The target is a DUF4145 domain-containing protein from Gammaproteobacteria, possibly just one domain of it.

Target sequence: MNQVDFKDLLLSKSDIESVIYTHIHIEHLVVNFLENSLPEPSHLKPMRLDYFSRVNLALALGIASDLKAPLISLGKMRNDFAHNLGQSIDKNRINNFYGSFSSEHRQKIHKLAHDLGVFGLDEGVNWKDMEPKSKFSLCCISLFYFVRFSVLEQSHSQKL

Starting binder: SLEEELEEIIRLFRNESISASELQRRFRKFMDKYGFVNKDLLKRFRERLKELASSSSSSPKTSKRAAKALAIVEARLDHMEVIEELANQ

The two are predicted to dock like this:
Amino acid sequence: MNQVDFKDLLLSKSDIESVIYTHIHIEHLVVNFLENSLPEPSHLKPMRLDYFSRVNLALALGIASDLKAPLISLGKMRNDFAHNLGQSIDKNRINNFYGSFSSEHRQKIHKLAHDLGVFGLDEGVNWKDMEPKSKFSLCCISLFYFVRFSVLEQSHSQKL
Amino acid sequence: SLEEELEEIIRLFRNESISASELQRRFRKFMDKYGFVNKDLLKRFRERLKELASSSSSSPKTSKRAAKALAIVEARLDHMEVIEELANQ
């Protein structure tokens, strides 16, 4: 597997780089899913679909619908930072991004980090007191894998 | 026991009479129950699925189903490992 190494990309010095690299990797998953799900994918490139259109097409082709809100939130953050390169990701933006996940996905993110014993969560650090950068990185990594799981599950359902 | 649960899900992957939708339902239930909390069990599941996917004694149907499930199990383990690496930075 020549998967992108998220740790090198998520250790970038700026919040903007983290958003942009996360968006690039998730968009590659979405594009690959579209190309593998359509009979004649060569027609996609001339359409010049933007990220939001690609996400909606992936949803129409069966990607889990509860991923729409976090995928849209990520795209909006990327666009905001593209227009204002001096911005940082504050606590409110991170909380809004986390809140865009379904309750089931939020529970999975928290439980996974807790049971792996990362960021002090197994030692009584409250989720609300967790470092904002760590929260953001955890949500970005988890969104990538939630999309990957949905892509892998959908290919079984749609292909012979 | 956890061993019994692992043997049961593997038995279902070998059962050529089970429908694809029922196998997917049982696989998802197993993964929801264990695949976020028990890394060692998931590693054992990975190894059992590898055996099914590559064994010459597996039918083409069993091998294909195991290979697809293996990709999902590997992605879950990769998720855990990337988070652990991030936390050690």

All structures and effects on binding here are a model's predictions, not measurements.

## Step 1: Lys68→Val and Arg76→Glu

In the binder's fourth helix, Lys68 only grazed target Leu152, Glu153, Ser155 and Ser157, while Arg76 lay against target Phe149. The pair was predicted to be severely damaging, and the starting design stayed. Val68 reached target His156 and Leu160, but Glu76 had no lasting contact. Trading packing on an aromatic ring for a negative charge may have been the cost, though neither swap was tried alone.

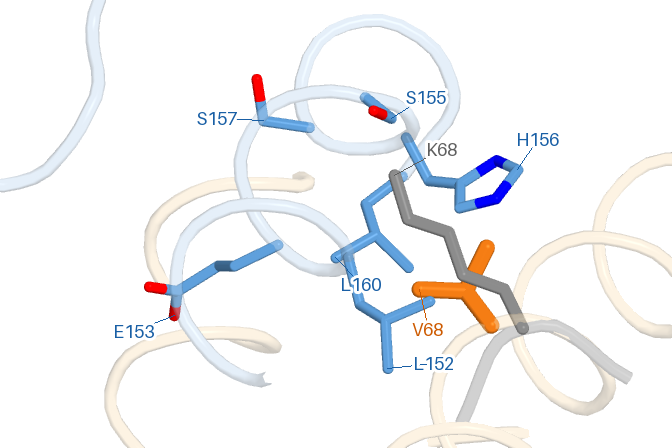
Lys68→Val near target Leu152, His156 and Leu160, with the old side chain gray, the new one orange and target residues blue. These views use one predicted model apiece and draw its polar contacts as dashes; a bond that most other predictions lack is treated as absent in the text.

## Step 2: His79→Tyr and Ile83→Val

On the same helix, His79 touched target Leu112, Ser142 and Tyr145, hydrogen bonding to the serine. Ile83 sat against target Leu112, Leu116, Val118 and Leu138. The variant was predicted to bind more tightly and became the best design so far. Tyr79 kept the histidine's contacts and added target Ile141, Phe146 and Phe149, while Val83 gave up only Val118. The larger ring probably filled this hydrophobic patch better, but the valine may share the credit.

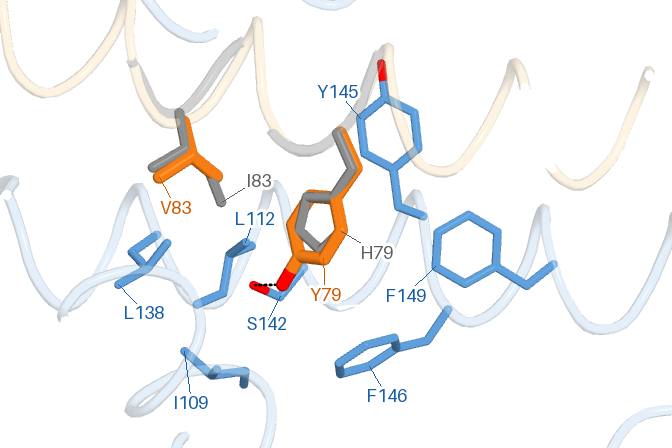
His79→Tyr and Ile83→Val with target Leu112, Leu138, Ser142 and Phe146.

## Step 3: Asp32→Asn and Gln89→Glu

Asp32, in the binder's second helix, formed a salt bridge with target Lys108 but lay near the like-charged Glu104. Terminal Gln89 brushed target Leu11. Predicted binding was unchanged, so neither swap was kept. Asn32 hydrogen bonded to Lys108 and Glu89 settled against Leu11. Neutralizing position 32 removed both an attraction and a repulsion, which may have canceled out.

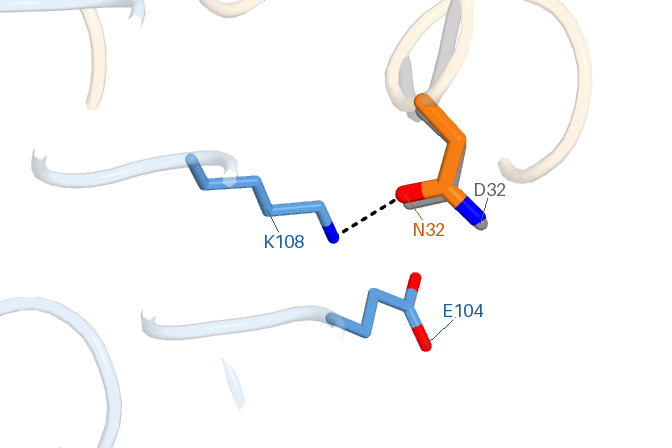
Asp32→Asn beside target Glu104 and Lys108.

## Step 4: Phe27→Pro and Lys68→Tyr

Phe27, in the second helix, had no regular contact with the target, and Lys68 now rested on target Leu160. By the model, the result was no more likely to bind than the best design so far, and it was dropped. Pro27 also stayed off the target, while Tyr68 added target His156 and Lys159. Extra contact near the target's C-terminus seemed to count for little, unless proline's tendency to disrupt helices hid a gain.

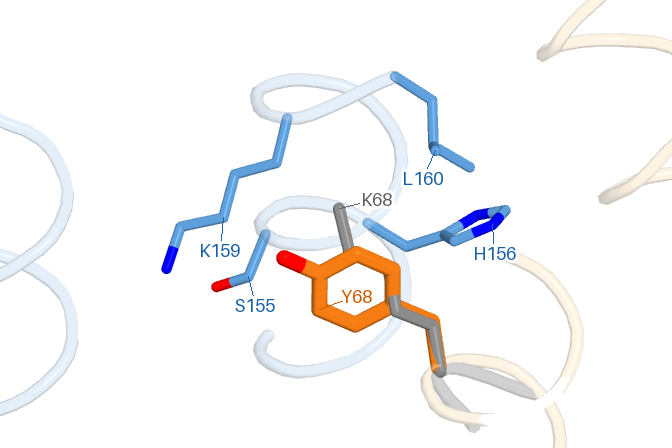
Lys68→Tyr near target His156, Lys159 and Leu160.

## Step 5: Arg76→Val and Glu85→Gln

Arg76 leaned on target Phe149, and Glu85, late in the fourth helix, made a salt bridge with target Lys7. These swaps were predicted to be tolerated, but without a gain they were left behind. Val76 still touched Phe149, and Gln85 hydrogen bonded to Lys7. Together with step 1, this suggested that position 76 needed nonpolar packing more than a positive charge.

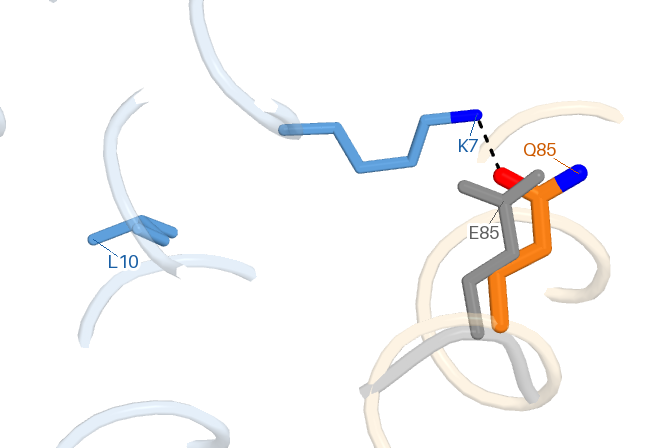
Glu85→Gln beside target Lys7 and Leu10.

## Step 6: Leu23→Asn and Lys68→Phe

Leu23, in the second helix, and Lys68 both touched target Leu160. The model saw no real difference in binding, and the best design so far stood. Asn23 lost contact with the target, and Phe68 lay against target Glu153 and His156 instead. Leu160, the target's last residue, was probably not an important anchor.

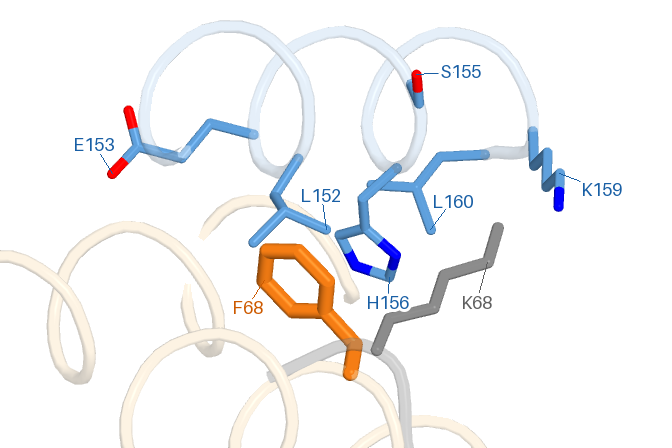
Lys68→Phe near target Glu153, His156 and Leu160.

## Step 7: Arg28→Glu and Ile72→Thr

Arg28, in the second helix, paired with target Glu153, while Ile72, in the fourth, packed against target Leu152. The variant was predicted to bind about as tightly and was not kept. Glu28 put a like charge near Glu153, and Thr72 hardly reached Leu152. Both changes looked unfavorable, so the contacts did not explain the outcome; perhaps this part of the interface contributed little.

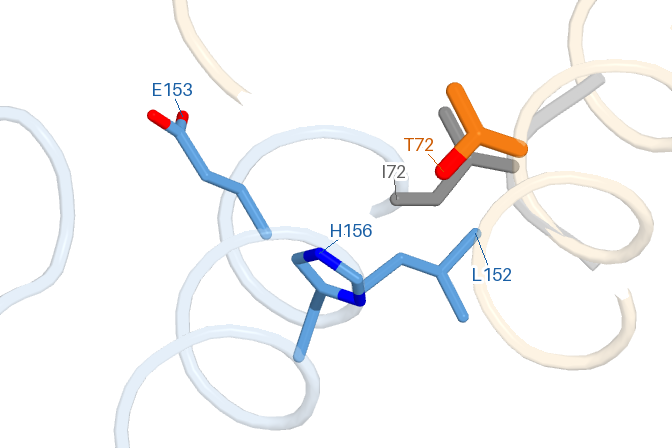
Ile72→Thr near target Leu152, Glu153 and His156.

## Step 8: Ala75→Glu and Tyr79→Phe

Ala75, in the fourth helix, sat against target Arg148 and Phe149. Tyr79 lay in the aromatic patch, hydrogen bonded to target Ser142. Binding was predicted to be weaker, and both swaps were discarded. Phe79, lacking the hydroxyl, lost that bond and its contact with target Phe146. Glu75 formed a salt bridge with Arg148, but binder Asp78 lost its own. The missing hydrogen bond was a plausible cause, as was placing a charge against target Phe149 and Leu152.

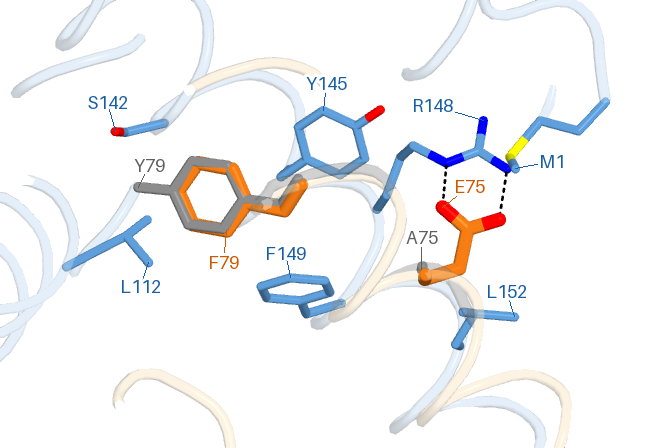
Ala75→Glu and Tyr79→Phe with target Ser142, Arg148 and Phe149.

## Step 9: Leu86→Asn and Gln89→Val

Near the end of the fourth helix, Leu86 nestled against target Phe119, Ser137, Leu138 and Ile141, and Gln89 skimmed target Leu11. The model found this pair neutral, so it went no further. Asn86 kept only Ile141, but reached target Leu9 and hydrogen bonded to the backbone of Leu10 and Leu11. Val89 touched Leu9 and Leu11. These new contacts may have offset the lost hydrophobic packing.

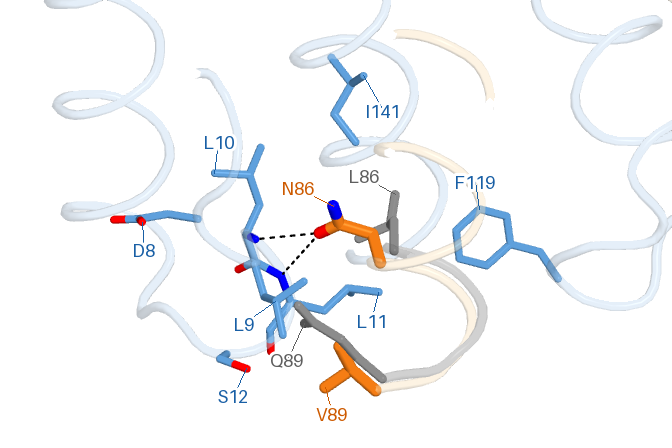
Leu86→Asn and Gln89→Val with target Leu9, Leu10, Leu11 and Ile141.

## Step 10: Ala20→Ile and Glu85→Ala

Ala20, in the second helix, touched target Leu160, and Glu85 had its salt bridge with target Lys7. The chance of binding stayed about level, by the model, and neither swap carried forward. Ile20 made no persistent contact, Ala85 met target Leu11, and binder Arg28 lost its pairing with target Glu153. As steps 5 and 7 had suggested, both salt bridges appeared dispensable.

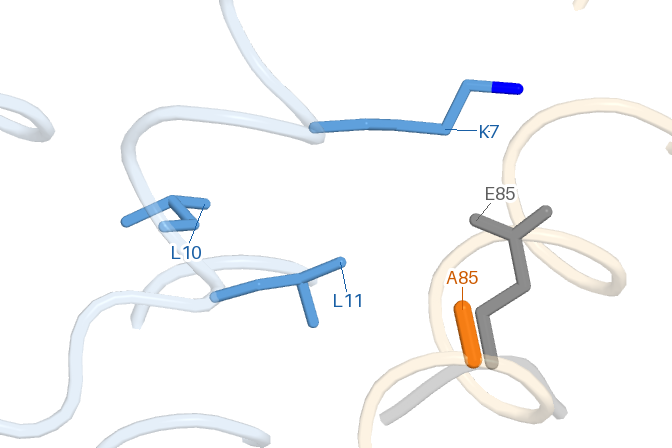
Glu85→Ala near target Lys7, Leu10 and Leu11.

## Step 11: Val83→Trp and Glu84→Tyr

Val83 fitted among target Leu112, Leu116 and Leu138, and neighboring Glu84 rested on Leu116. This variant was less likely to bind, by the model, and was set aside. Trp83 added target Ile109 and Ala113, but Tyr84 scarcely met Leu116. Binder Met80 also lost target Leu112, and binder Leu86 lost target Phe119 and Ser137. The bulky indole may have wedged the helix out of position, although the tyrosine could have contributed.

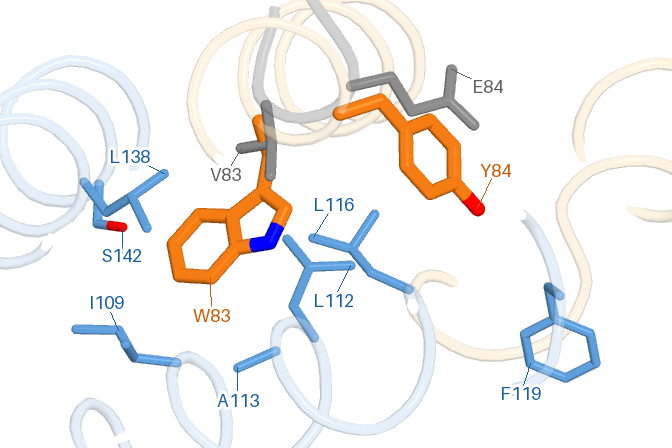
Val83→Trp and Glu84→Tyr with target Ile109, Leu112, Leu116 and Leu138.

## Step 12: Phe27→Gln and Tyr79→Trp

Phe27 had no consistent target partner, whereas Tyr79 touched target Leu112, Ile141, Ser142, Tyr145, Phe146 and Phe149. The pair was predicted to be advantageous, making this the best design so far. Trp79 exchanged Ile141 for target Lys108 and kept the rest, including the hydrogen bond to Ser142. An indole offers a broad surface plus an NH donor, which probably suited this site. Gln27 stayed clear of the target, but could have helped indirectly.

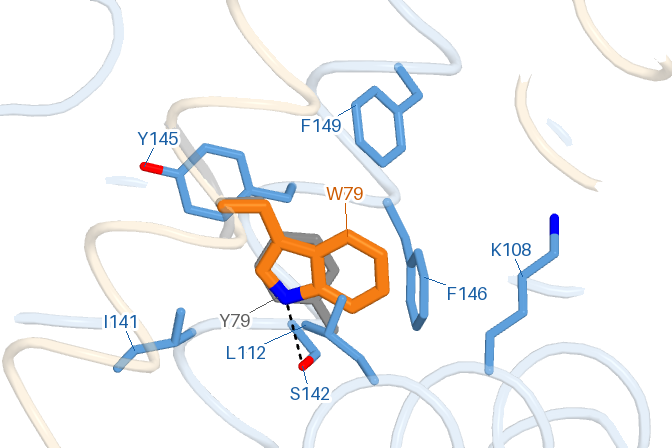
Tyr79→Trp among target Lys108, Leu112, Ser142, Tyr145, Phe146 and Phe149.

## Step 13: Gln24→Asp and Leu86→Met

Gln24, in the second helix, lay against target Glu153, and Leu86 touched target Leu10, Phe119, Ser137, Leu138 and Ile141. Predicted binding held steady, so the step 12 design stayed. Asp24 lost contact, and binder Arg28 lost its salt bridge to Glu153. Met86 traded Leu10 for Leu11 and otherwise matched the leucine, as might be expected of a similarly sized hydrophobic side chain.

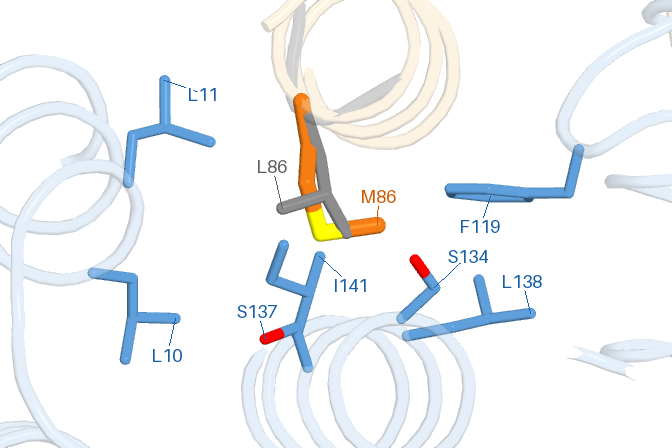
Leu86→Met with target Leu11, Phe119, Leu138 and Ile141.

## Step 14: Ala71→Leu and Glu85→Arg

In the fourth helix, Ala71 touched target Leu152, and Glu85 now only brushed target Leu10. Both swaps together were predicted to be tolerated, with no benefit, and were not retained. Leu71 found no partner beyond Leu152, and Arg85 lay against target Lys7 despite their like charges. Position 85 seemed largely indifferent to charge.

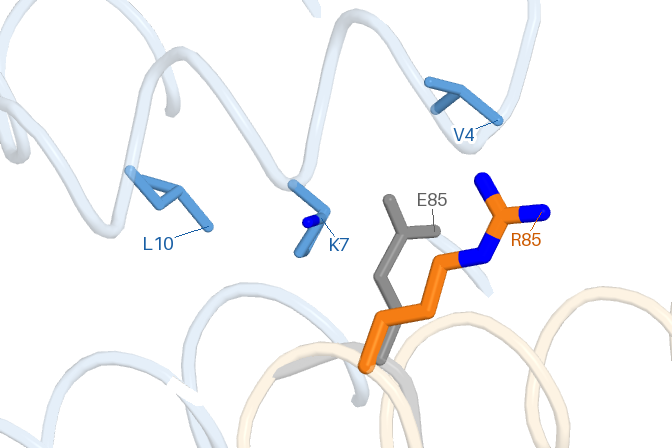
Glu85→Arg near target Val4, Lys7 and Leu10.

## Step 15: Gln24→Lys and Arg28→Tyr

Both binder residues met target Glu153, Gln24 by packing and Arg28 through a salt bridge. The variant was about as likely to bind, by the model, and did not replace the best design so far. Lys24 took over the salt bridge, while Tyr28 packed against Glu153 and hydrogen bonded to it. One set of polar contacts had apparently replaced an equivalent one.

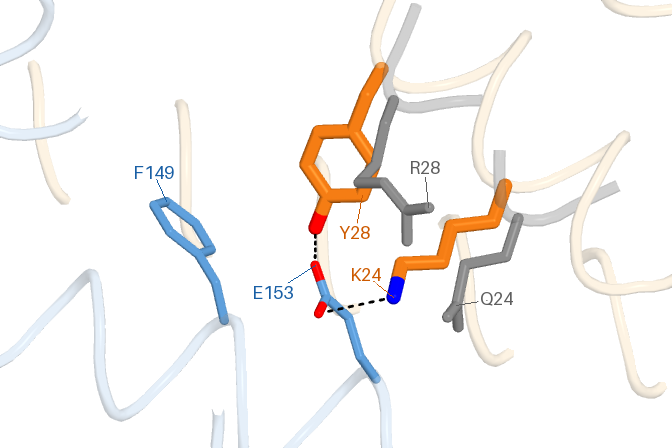
Gln24→Lys and Arg28→Tyr beside target Phe149 and Glu153.

## What this target wants

The overall best was the step 12 design, which differed from the start by Phe27→Gln, His79→Trp and Ile83→Val and was predicted to bind much more tightly.

Final binder: SLEEELEEIIRLFRNESISASELQRRQRKFMDKYGFVNKDLLKRFRERLKELASSSSSSPKTSKRAAKALAIVEARLDWMEVVEELANQ

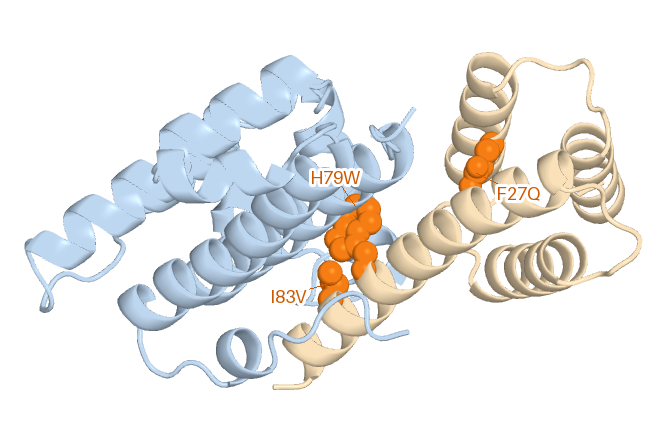
The whole final complex, with the target pale blue, the binder pale orange and side chains that differ from the start as orange spheres.

The confidently modelled interface rested mainly on the binder's fourth helix, flanked by loop residues Phe36 and Val37 near target Leu112. Because swaps came in pairs, preferences at single positions remain inferences.

Above all, the predictions favored a large aromatic side chain at binder position 79 that could hydrogen bond to target Ser142 while packing against Leu112, Tyr145, Phe146 and Phe149. Tryptophan featured in the best design, with tyrosine next. They also favored a compact hydrophobic residue at 83 among the target's leucines, alanine at 75, and a side chain at 76 able to pack on target Phe149. Leucine or methionine suited 86, though asparagine was tolerated with different contacts.

Salt bridges from binder positions 28, 32 and 85 looked optional, and aromatic rings at 68 brought no predicted gain. The combinations to avoid, by the model, were Glu76 with Val68, Glu75 with Phe79, and Trp83 with Tyr84. The likely lessons are to keep acidic side chains away from target Phe149, preserve the hydrogen bond to Ser142, and put the bulk at binder position 79 rather than 83.